# Mutations in a minibinder against the papaya ringspot virus peptidase C4 domain

The binder covered a patch of strands and loops on the peptidase C4 domain of the papaya ringspot virus genome polyprotein. On this surface, a loop of glutamate, glycine and threonine residues lay beside a group of aromatic side chains. All structures and binding outcomes described here were computed, and none was measured.

Target sequence: GKSLCQGMRNYNGIASVVCHLKNTSGKGKSLFGIGYNSFIITNRHLFKENNGELIVKSQHGKFIVKNTTTLQIAPVGKTDLLIIRMPKDFPPFHSRARFRAMKAGDKVCMIGVDYQENHIASKVSETSIISEGTGDFGCHWISTNDGDCGNPLVSVSDGFIVGLHSLSTSTGDQNFFAKIPAQFEEKVLRKIDDLTWSKHWSYNINELSWGALKVWE

Starting binder sequence: ERTVTMTYDELIALERRIYDLLKAGDYDEARRLKAPYDRVTYVNQNGETVTEPFEILLATQFAAWAFADDGEVDVDRFLAALQ

This is the structural model for those sequences.
């Protein structure tokens, strides 16, 4: 079903671009992403392995990329974010999502979508405060399950996506999200063709995420 | 509750010392270094003065460094060790 929040204008628009992603590589991994034109914004850790297929469920239906090594991907910042350039035969999204860096005092909810049996049901979580922390990850207190990675955290005040759920502690006491970098729309989305696109999984996630070590040098 | 003000760089350096002690298995010293701080006031990278619980600052920074270590670090165990 659909959920309406007082003061929110964009939850249904965001839910309409939330995709379920399954990478069949290795043991397989399923999580979510956000559609934007012919691209999907998701967790970098979706592609820890790339020897299989990518199965995308969205409002367009089911789409299969038969060989993940053919995908063009680009990392975003020093956090668990990645953009996938979808093949030319993938129908584009009509983007409704807006993105910004979090602000002090932001409160969020998490938006999820269930694609069972061609039935699409959106969910809006309880509201949580967030903590910006000192890294490229923030902390939130919305209850999550293992498959909720990639779902957007949406500011209740203006409906902007401020992060994507990334990982949780095993107790569920701590939930971490990958922060949307400052000027994401201006420097990443509007210049999306200028990103460092690669067809190789060989991007070392530690090298791309290890900004703190480089700062110490 | 005890609130300590420090610079962003001092905060990162303190967090790194605690992280490295945990990686080395020196949990007693990590807890000793953490113990003086309940909350930390600092100026973030946007120039805003913020105050956050030190436990949360450690957790978020540990998540970032553990992510960089390709999951070799168990953030659950590190956070539990600091209890």
């Amino acid at each position: 079903g659909k959920s309406l929040c007082q003061g929110m204008r964009n939850y249904n628009g965001i839910a309409s671009v939330v995709c379920h992603l399954k990478n069949t590589s290795g043991k397989g991994k399923s999580l979510f992403g956000i559609g934007y034109n012919s691209f999907i914004i998701t967790n970098r850790h979706l592609f820890k392995e790339n020897n299989g297929e990518l199965i995308v469920k969205s409002q367009h239906g089911k789409f299969i990329v038969k060989n993940t090594t053919t995908l063009q991907i680009a990392p975003v910042g020093k956090t668990d974010l990645l953009i996938i350039r979808m093949p030319k035969d993938f129908p584009p999204f009509h983007s409704r999502a807006r993105f910004r860096a979090m602000k002090a005092g932001d409160k969020v909810c998490m938006i999820g979508v269930d694609y069972q049996e061609n039935h699409i049901a959106s969910k809006v979580s309880e509201t949580s405060i967030i903590s910006e922390g000192t890294g490229d990850f923030g902390c939130h207190w919305i209850s999550t399950n293992d498959g909720d990675c990639g779902n957007p955290l949406v500011s209740v005040s203006d409906g902007f996506i401020v992060g994507l759920h990334s990982l949780s502690t095993s107790t569920g006491d701590q939930n971490f999200f990958a922060k949307i970098p400052a000027q994401f729309e201006e420097k990443v989305l509007r210049k999306i063709d200028d990103l460092t696109w690669s067809k190789h999984w060989s991007y070392n996630i530690n090298e791309l995420s290890w900004g703190a070590l480089k700062v110490w040098e | 509750e005890r609130t300590v003000t420090m610079t962003y760089d001092e905060l990162i350096a303190l967090e790194r010392r605690i992280y490295d002690l945990l990686k080395a298995g020196d949990y007693d010293e990590a807890r000793r270094l953490k113990a003086p701080y309940d909350r930390v006031t600092y100026v973030n990278q946007n120039g805003e003065t913020v105050t956050e619980p030190f436990e949360i600052l450690l957790a978020t920074q540990f998540a970032a460094w553990a992510f960089a270590d390709d999951g070799e670090v168990d953030v659950d165990r590190f956070l539990a060790a600091l209890q």

In the 83-residue starting design, binder helix 1 met target Thr134, while binder strands formed hydrogen bonds with target Glu132 and Gly133. Binder helix 3 ran across target Trp141, Phe176 and Phe137, and helix 4 reached target Thr169 and Ser170. Each mutant was made from, and compared with, the best binder so far, termed the template. Residues belong to the binder unless assigned to the target.

## Phe67 to Ile

Changing Phe67 to Ile made predicted affinity fall sharply. The ring, on helix 3, had rested against target Asp80, Phe137 and Ile205, and the mutant could not be placed reliably. A shorter, branched side chain probably could not replace that broad aromatic surface.

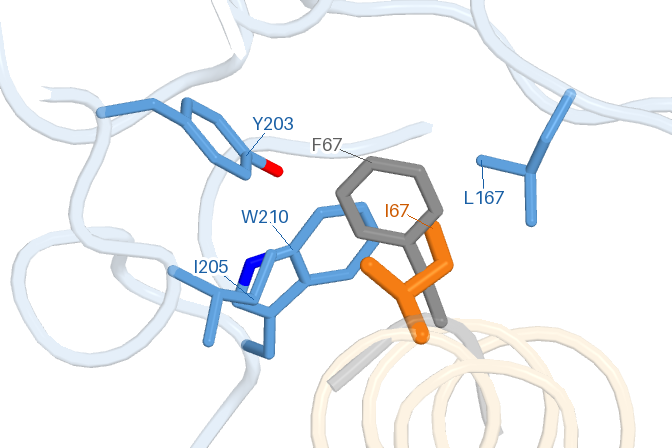
Phe67 (gray) to Ile (orange), with target Leu167, Tyr203, Ile205 and Trp210 in blue and the template overlaid on the new pose. Each close-up shows one of several predicted models, with close polar atoms joined by dashes; the text follows the consensus of the predictions, so the two can differ.

## Val4 to Thr and Glu72 to Lys

Mutating Val4 to Thr and Glu72 to Lys left predicted affinity about the same, and the template was retained. Position 4, on strand 1, made no lasting target contact in either form. Lys72, in a loop, gained a salt bridge to target Glu217, perhaps offset by the loss of helix 3 packing at Ala63, Ala64 and Ala68.

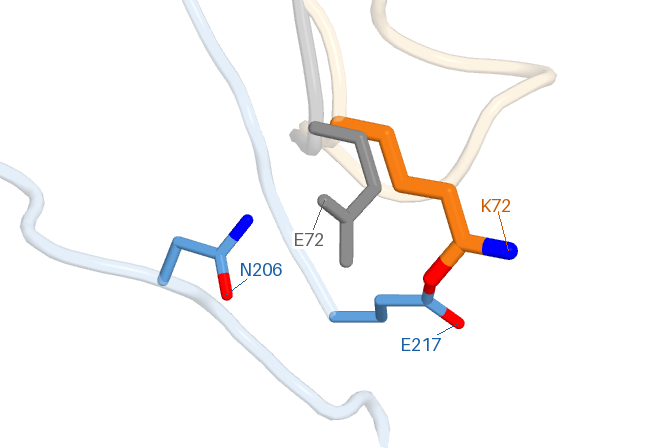
Glu72 to Lys, overlaid in the new pose, with target Asn206 and Glu217.

## Glu52 to Lys and Phe67 to His

The mutant combining Glu52 to Lys and Phe67 to His was predicted to bind far worse. Glu52, on strand 3, had hydrogen-bonded to the backbone of target Glu132 and Gly133, but the mutant's pose was uncertain. Either the charge reversal or the smaller, more polar ring at position 67 could have been responsible.

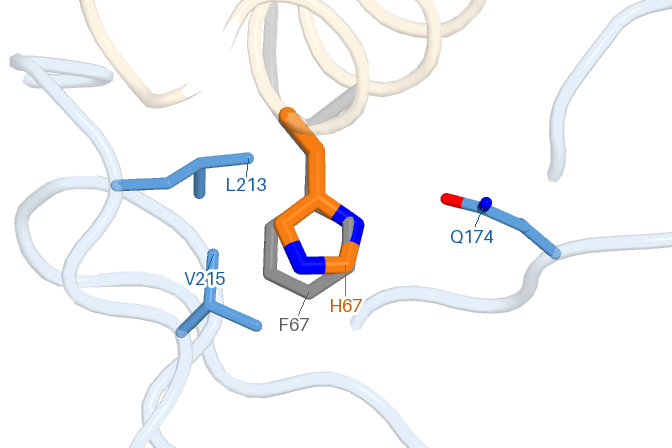
Phe67 to His, overlaid in the new pose, with target Gln174, Leu213 and Val215.

## Ile56 to Asp and Leu79 to Asn

With Ile56 to Asp and Leu79 to Asn, predicted affinity decreased greatly. Ile56 had lain against target Trp141, whereas Leu79 had only grazed target Thr169 and Gln174. No dependable pose emerged. A carboxylate would suit the tryptophan poorly, although losing either hydrophobic residue might also have unsettled the binder's fold.

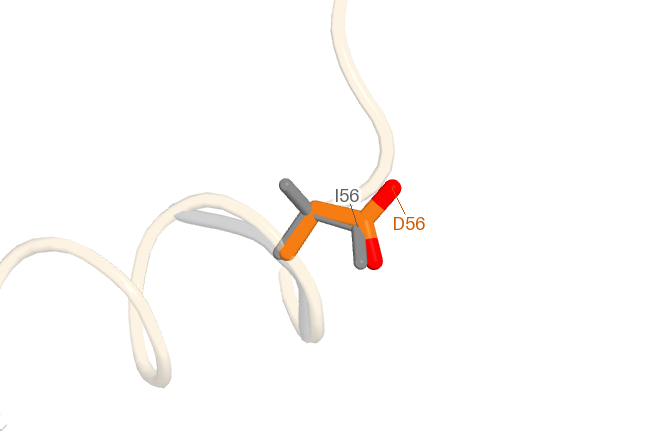
Ile56 to Asp, overlaid in the new pose, with no target residue near enough to draw.

## Phe67 to Ala

Phe67 to Ala was computed to be highly unfavorable. It removed the ring that had met target Asp80, Phe137 and Ile205, and the binder's placement became unreliable. Together with the isoleucine mutant, this suggested that nonpolar character alone was insufficient here.

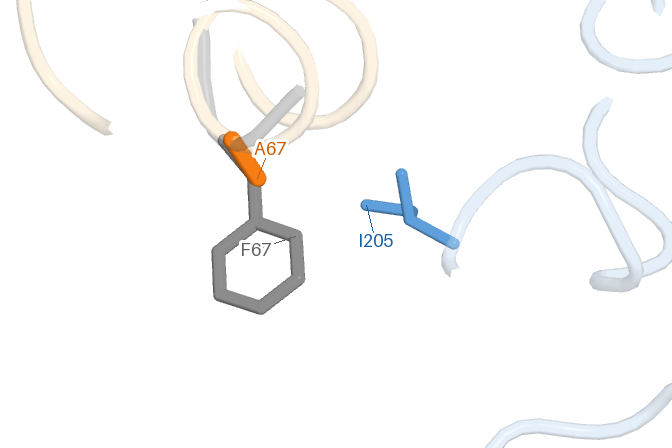
Phe67 to Ala, overlaid in the new pose, with target Ile205.

## Thr60 to Leu and Asp69 to His

Thr60 to Leu with Asp69 to His made the design much less likely to bind, by the model. Thr60 had nestled against target Gly133, Gly138, Cys139 and Phe176 and hydrogen-bonded to the backbone of target Thr134. Asp69 had merely brushed target Asn206. The mutant had no clear pose, plausibly because leucine was too bulky and lacked a hydroxyl, but neither mutation was tested alone.

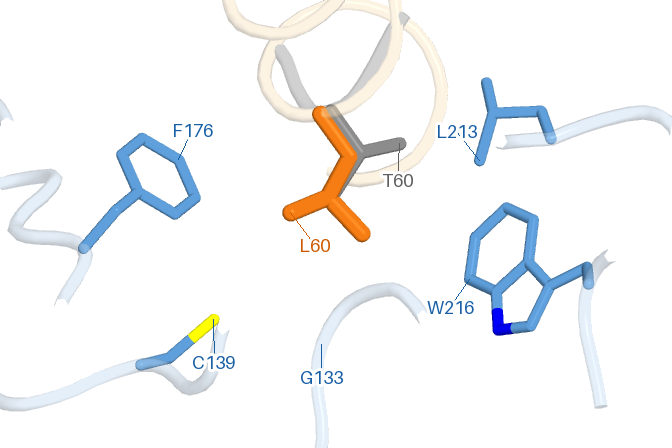
Thr60 to Leu, overlaid in the new pose, with target Gly133, Cys139 and Phe176.

## Ala68 to Leu

On mutation of Ala68 to Leu, predicted affinity fell steeply. The alanine, late in helix 3, had touched target Trp210, and no trustworthy pose was found with leucine. The larger side chain may have prevented the helix from seating.

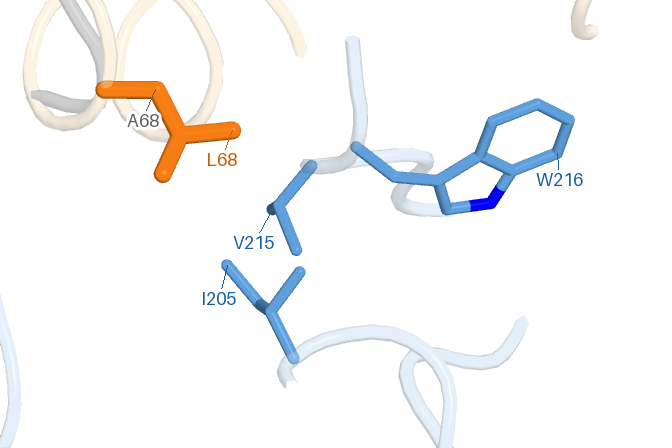
Ala68 to Leu, overlaid in the new pose, with target Ile205, Val215 and Trp216.

## Glu52 to Asn and Thr60 to Val

Pairing Glu52 to Asn with Thr60 to Val gave a mutant predicted to bind much worse. Both original residues had hydrogen-bonded to the target loop's backbone, and the new interface was uncertain. Asparagine is shorter than glutamate and uncharged, while valine has threonine's shape without its hydroxyl, so either could have disrupted that bonding.

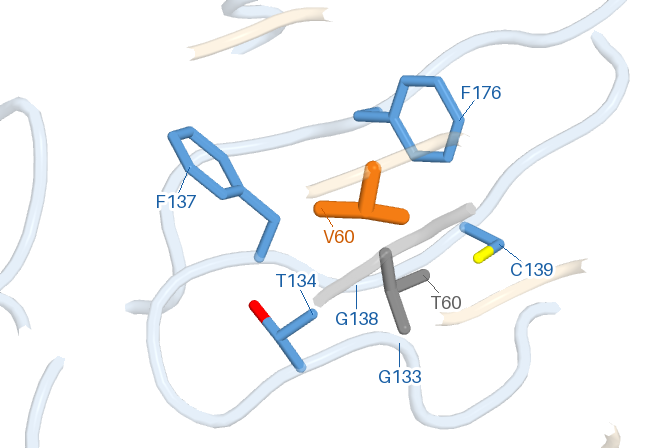
Thr60 to Val among target Gly133, Thr134, Phe137, Gly138, Cys139 and Phe176.

## Glu48 to Asp and Val75 to Leu

With Glu48 to Asp and Val75 to Leu, predicted affinity rose, and this mutant became the template. Glu48, on strand 3, had sat near the similarly charged target Glu132, whereas the shorter aspartate made no persistent contact. On helix 4, Leu75 just reached target Leu167, which valine had not. Thr60 and Phe67 gained packing, while Ala68 left target Trp210 and Asp70 lost its salt bridge to target Lys48. Reduced repulsion, added nonpolar contact or both may have helped.

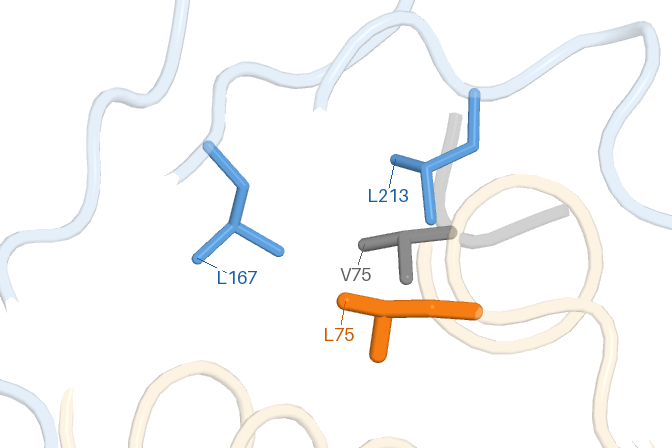
Val75 to Leu with target Leu167 and Leu213.

## Tyr42 to Phe and Glu72 to Lys

Tyr42 to Phe with Glu72 to Lys scarcely altered predicted affinity and was not carried forward. Lacking the hydroxyl, Phe42 on strand 2 lost a hydrogen bond to the backbone of target Gly133 but stayed against target Thr134, which suggested that the bond was dispensable. Lys72 formed no salt bridge this time.

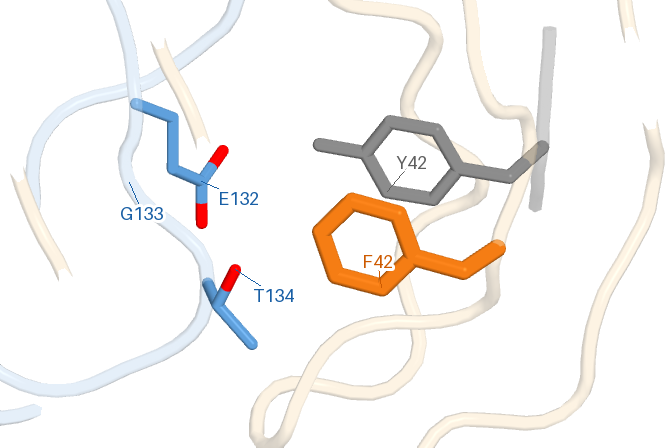
Tyr42 to Phe with target Glu132, Gly133 and Thr134.

## Val4 to Thr and Tyr42 to Phe

Combining Val4 to Thr with Tyr42 to Phe increased predicted affinity slightly, and both entered the template. Position 4 still had no regular target contact, and Phe42 again kept its packing without the hydrogen bond. The pose shifted, restoring the Asp70 salt bridge but bringing Asp48 near target Glu132 and breaking the hydrogen bond from Gln61 to target Thr134. These mixed changes did not clearly explain the gain.

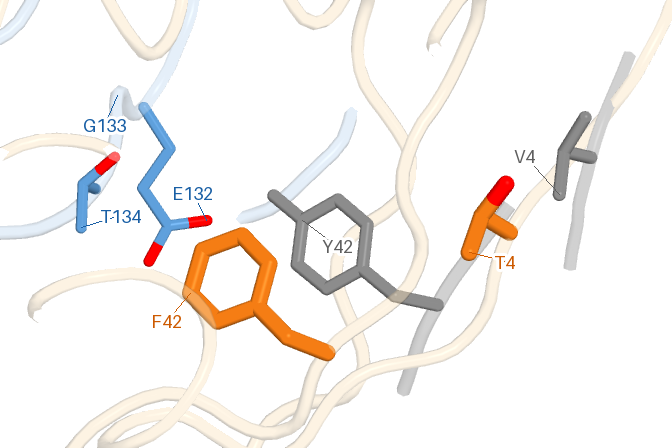
Tyr42 to Phe and Val4 to Thr with target Glu132, Gly133 and Thr134.

## Gln61 to Leu and Trp65 to Tyr

The helix 3 mutations Gln61 to Leu and Trp65 to Tyr were together computed to be unfavorable. Gln61 had lightly touched target Thr134 and Gly135, and Trp65 had skimmed target Ala212. Both replacements leaned on target Trp216, with Tyr65 also meeting target Leu213. Meanwhile, Leu11 and Phe42 lost their packing against target Thr134, which may have outweighed the new contacts.

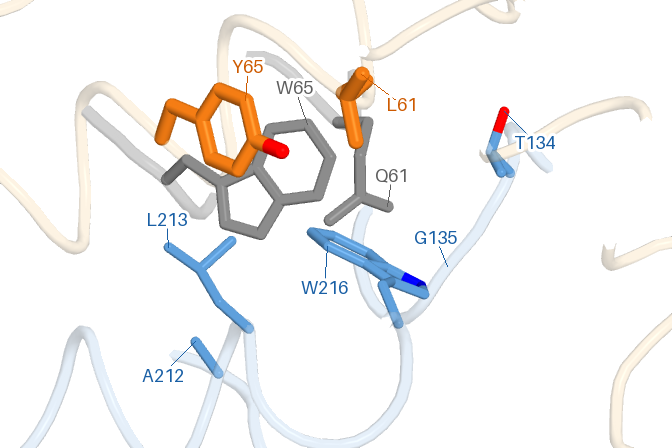
Gln61 to Leu and Trp65 to Tyr with target Thr134, Gly135, Ala212, Leu213 and Trp216.

## Arg16 to Leu

The Arg16 to Leu mutant was predicted to bind slightly better and became the template. Arginine, on helix 1, had rested on target Trp216, whereas leucine had no consistent target partner. The contacts did not account for the improvement.

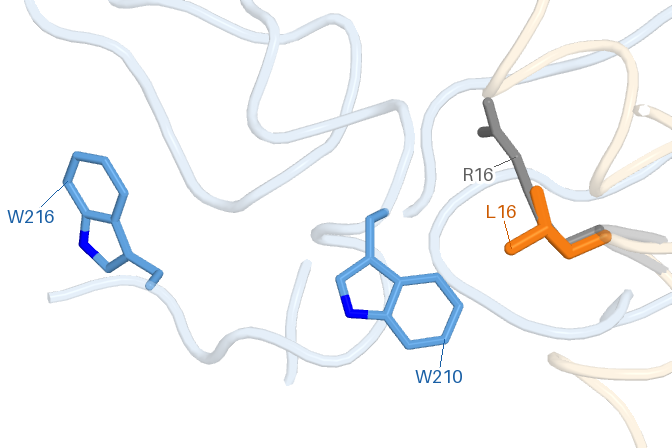
Arg16 to Leu with target Trp210 and Trp216.

## Glu52 to Asn and Phe67 to Ala

Glu52 to Asn with Phe67 to Ala caused a large decrease in predicted affinity. In the template, Glu52 had engaged target Ser131 through Gly133, and Phe67 had lain against target His45, Asp80 and Phe137. The mutant could not be positioned with confidence. Ala67 alone had been very unfavorable in an earlier prediction, so this result said little about Asn52.

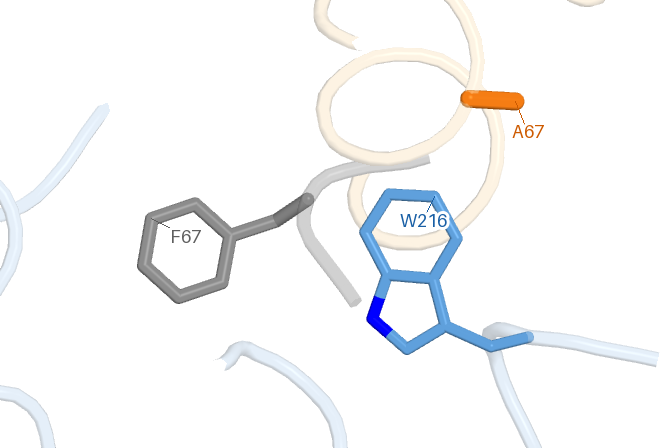
Phe67 to Ala, overlaid in the new pose, with target Trp216.

## Glu15 to Met and Ala63 to Phe

After Glu15 to Met and Ala63 to Phe, the design was probably less likely to bind, by the model. Met15 kept glutamate's packing against target Thr134 but lost its hydrogen bond. Ala63 had touched only target Phe176, whereas Phe63 also reached target Phe137, Ser166, Leu167 and Ala212. The pose moved, and the Leu57 backbone lost its hydrogen bond to target Thr134. The extra packing may not have repaid these polar losses.

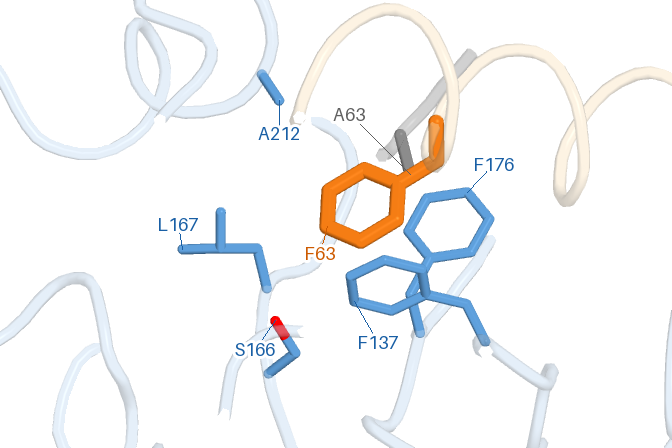
Ala63 to Phe among target Phe137, Ser166, Leu167, Phe176 and Ala212.

## Leu57 to Asn and Ala63 to Ile

Leu57 to Asn with Ala63 to Ile was computed to be strongly unfavorable. Leu57 had covered target Gly133 and Ala63 had met target Phe176, but the mutant yielded no reliable pose. Added polarity at position 57 or branched bulk at position 63 could have spoiled the close fit of helix 3.

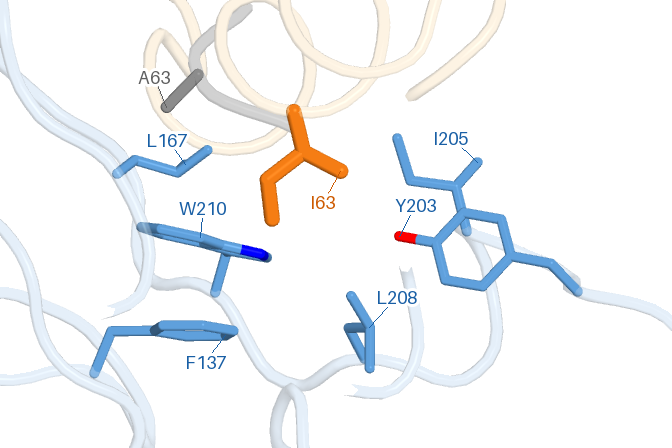
Ala63 to Ile, overlaid in the new pose, with target Phe137, Leu167, Ile205 and Trp210.

## The final design

The best design carried Val4 to Thr, Arg16 to Leu, Tyr42 to Phe, Glu48 to Asp and Val75 to Leu. It was predicted to bind far better than the starting design, and its interface was modelled with confidence.

Final binder sequence: ERTTTMTYDELIALELRIYDLLKAGDYDEARRLKAPYDRVTFVNQNGDTVTEPFEILLATQFAAWAFADDGEVDLDRFLAALQ

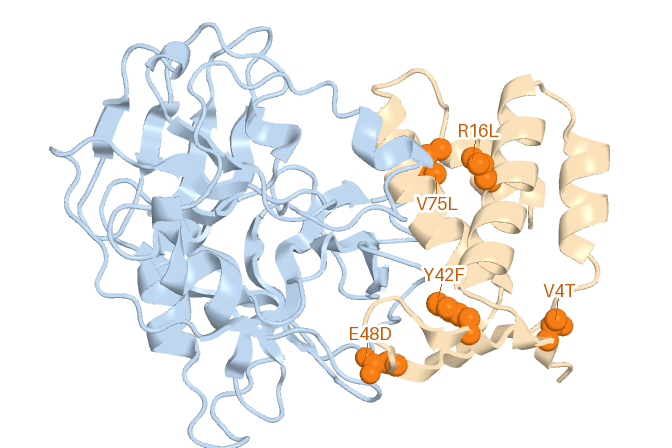
The final complex, with the target pale blue, the binder pale orange and side chains that differ from the start as orange spheres.

## What the predictions favored

The predictions favored a binder that surrounded target Thr134 with Tyr8, Leu11, Ile12, Glu15 and Phe42 and laid helix 3 across the neighboring aromatic surface. The clearest preference was for phenylalanine at position 67, against target Phe137, and for alanine over leucine at position 68. Paired mutations suggested, less directly, keeping hydrogen-bonding side chains at Glu15, Glu52 and Thr60, hydrophobic ones at Ile56 and Leu57, and a small one at Ala63. Asp70 and Asp76 added polar contacts with target Lys48 and Ser170, respectively, but were never varied.

Predicted gains came from mutations outside helix 3, most of them conservative, and every mutant that altered this helix fared worse or probably worse. The predictions therefore argued against shrinking the ring at position 67, crowding the helix's small residues, or trading contacts with the loop around target Thr134 for more packing elsewhere.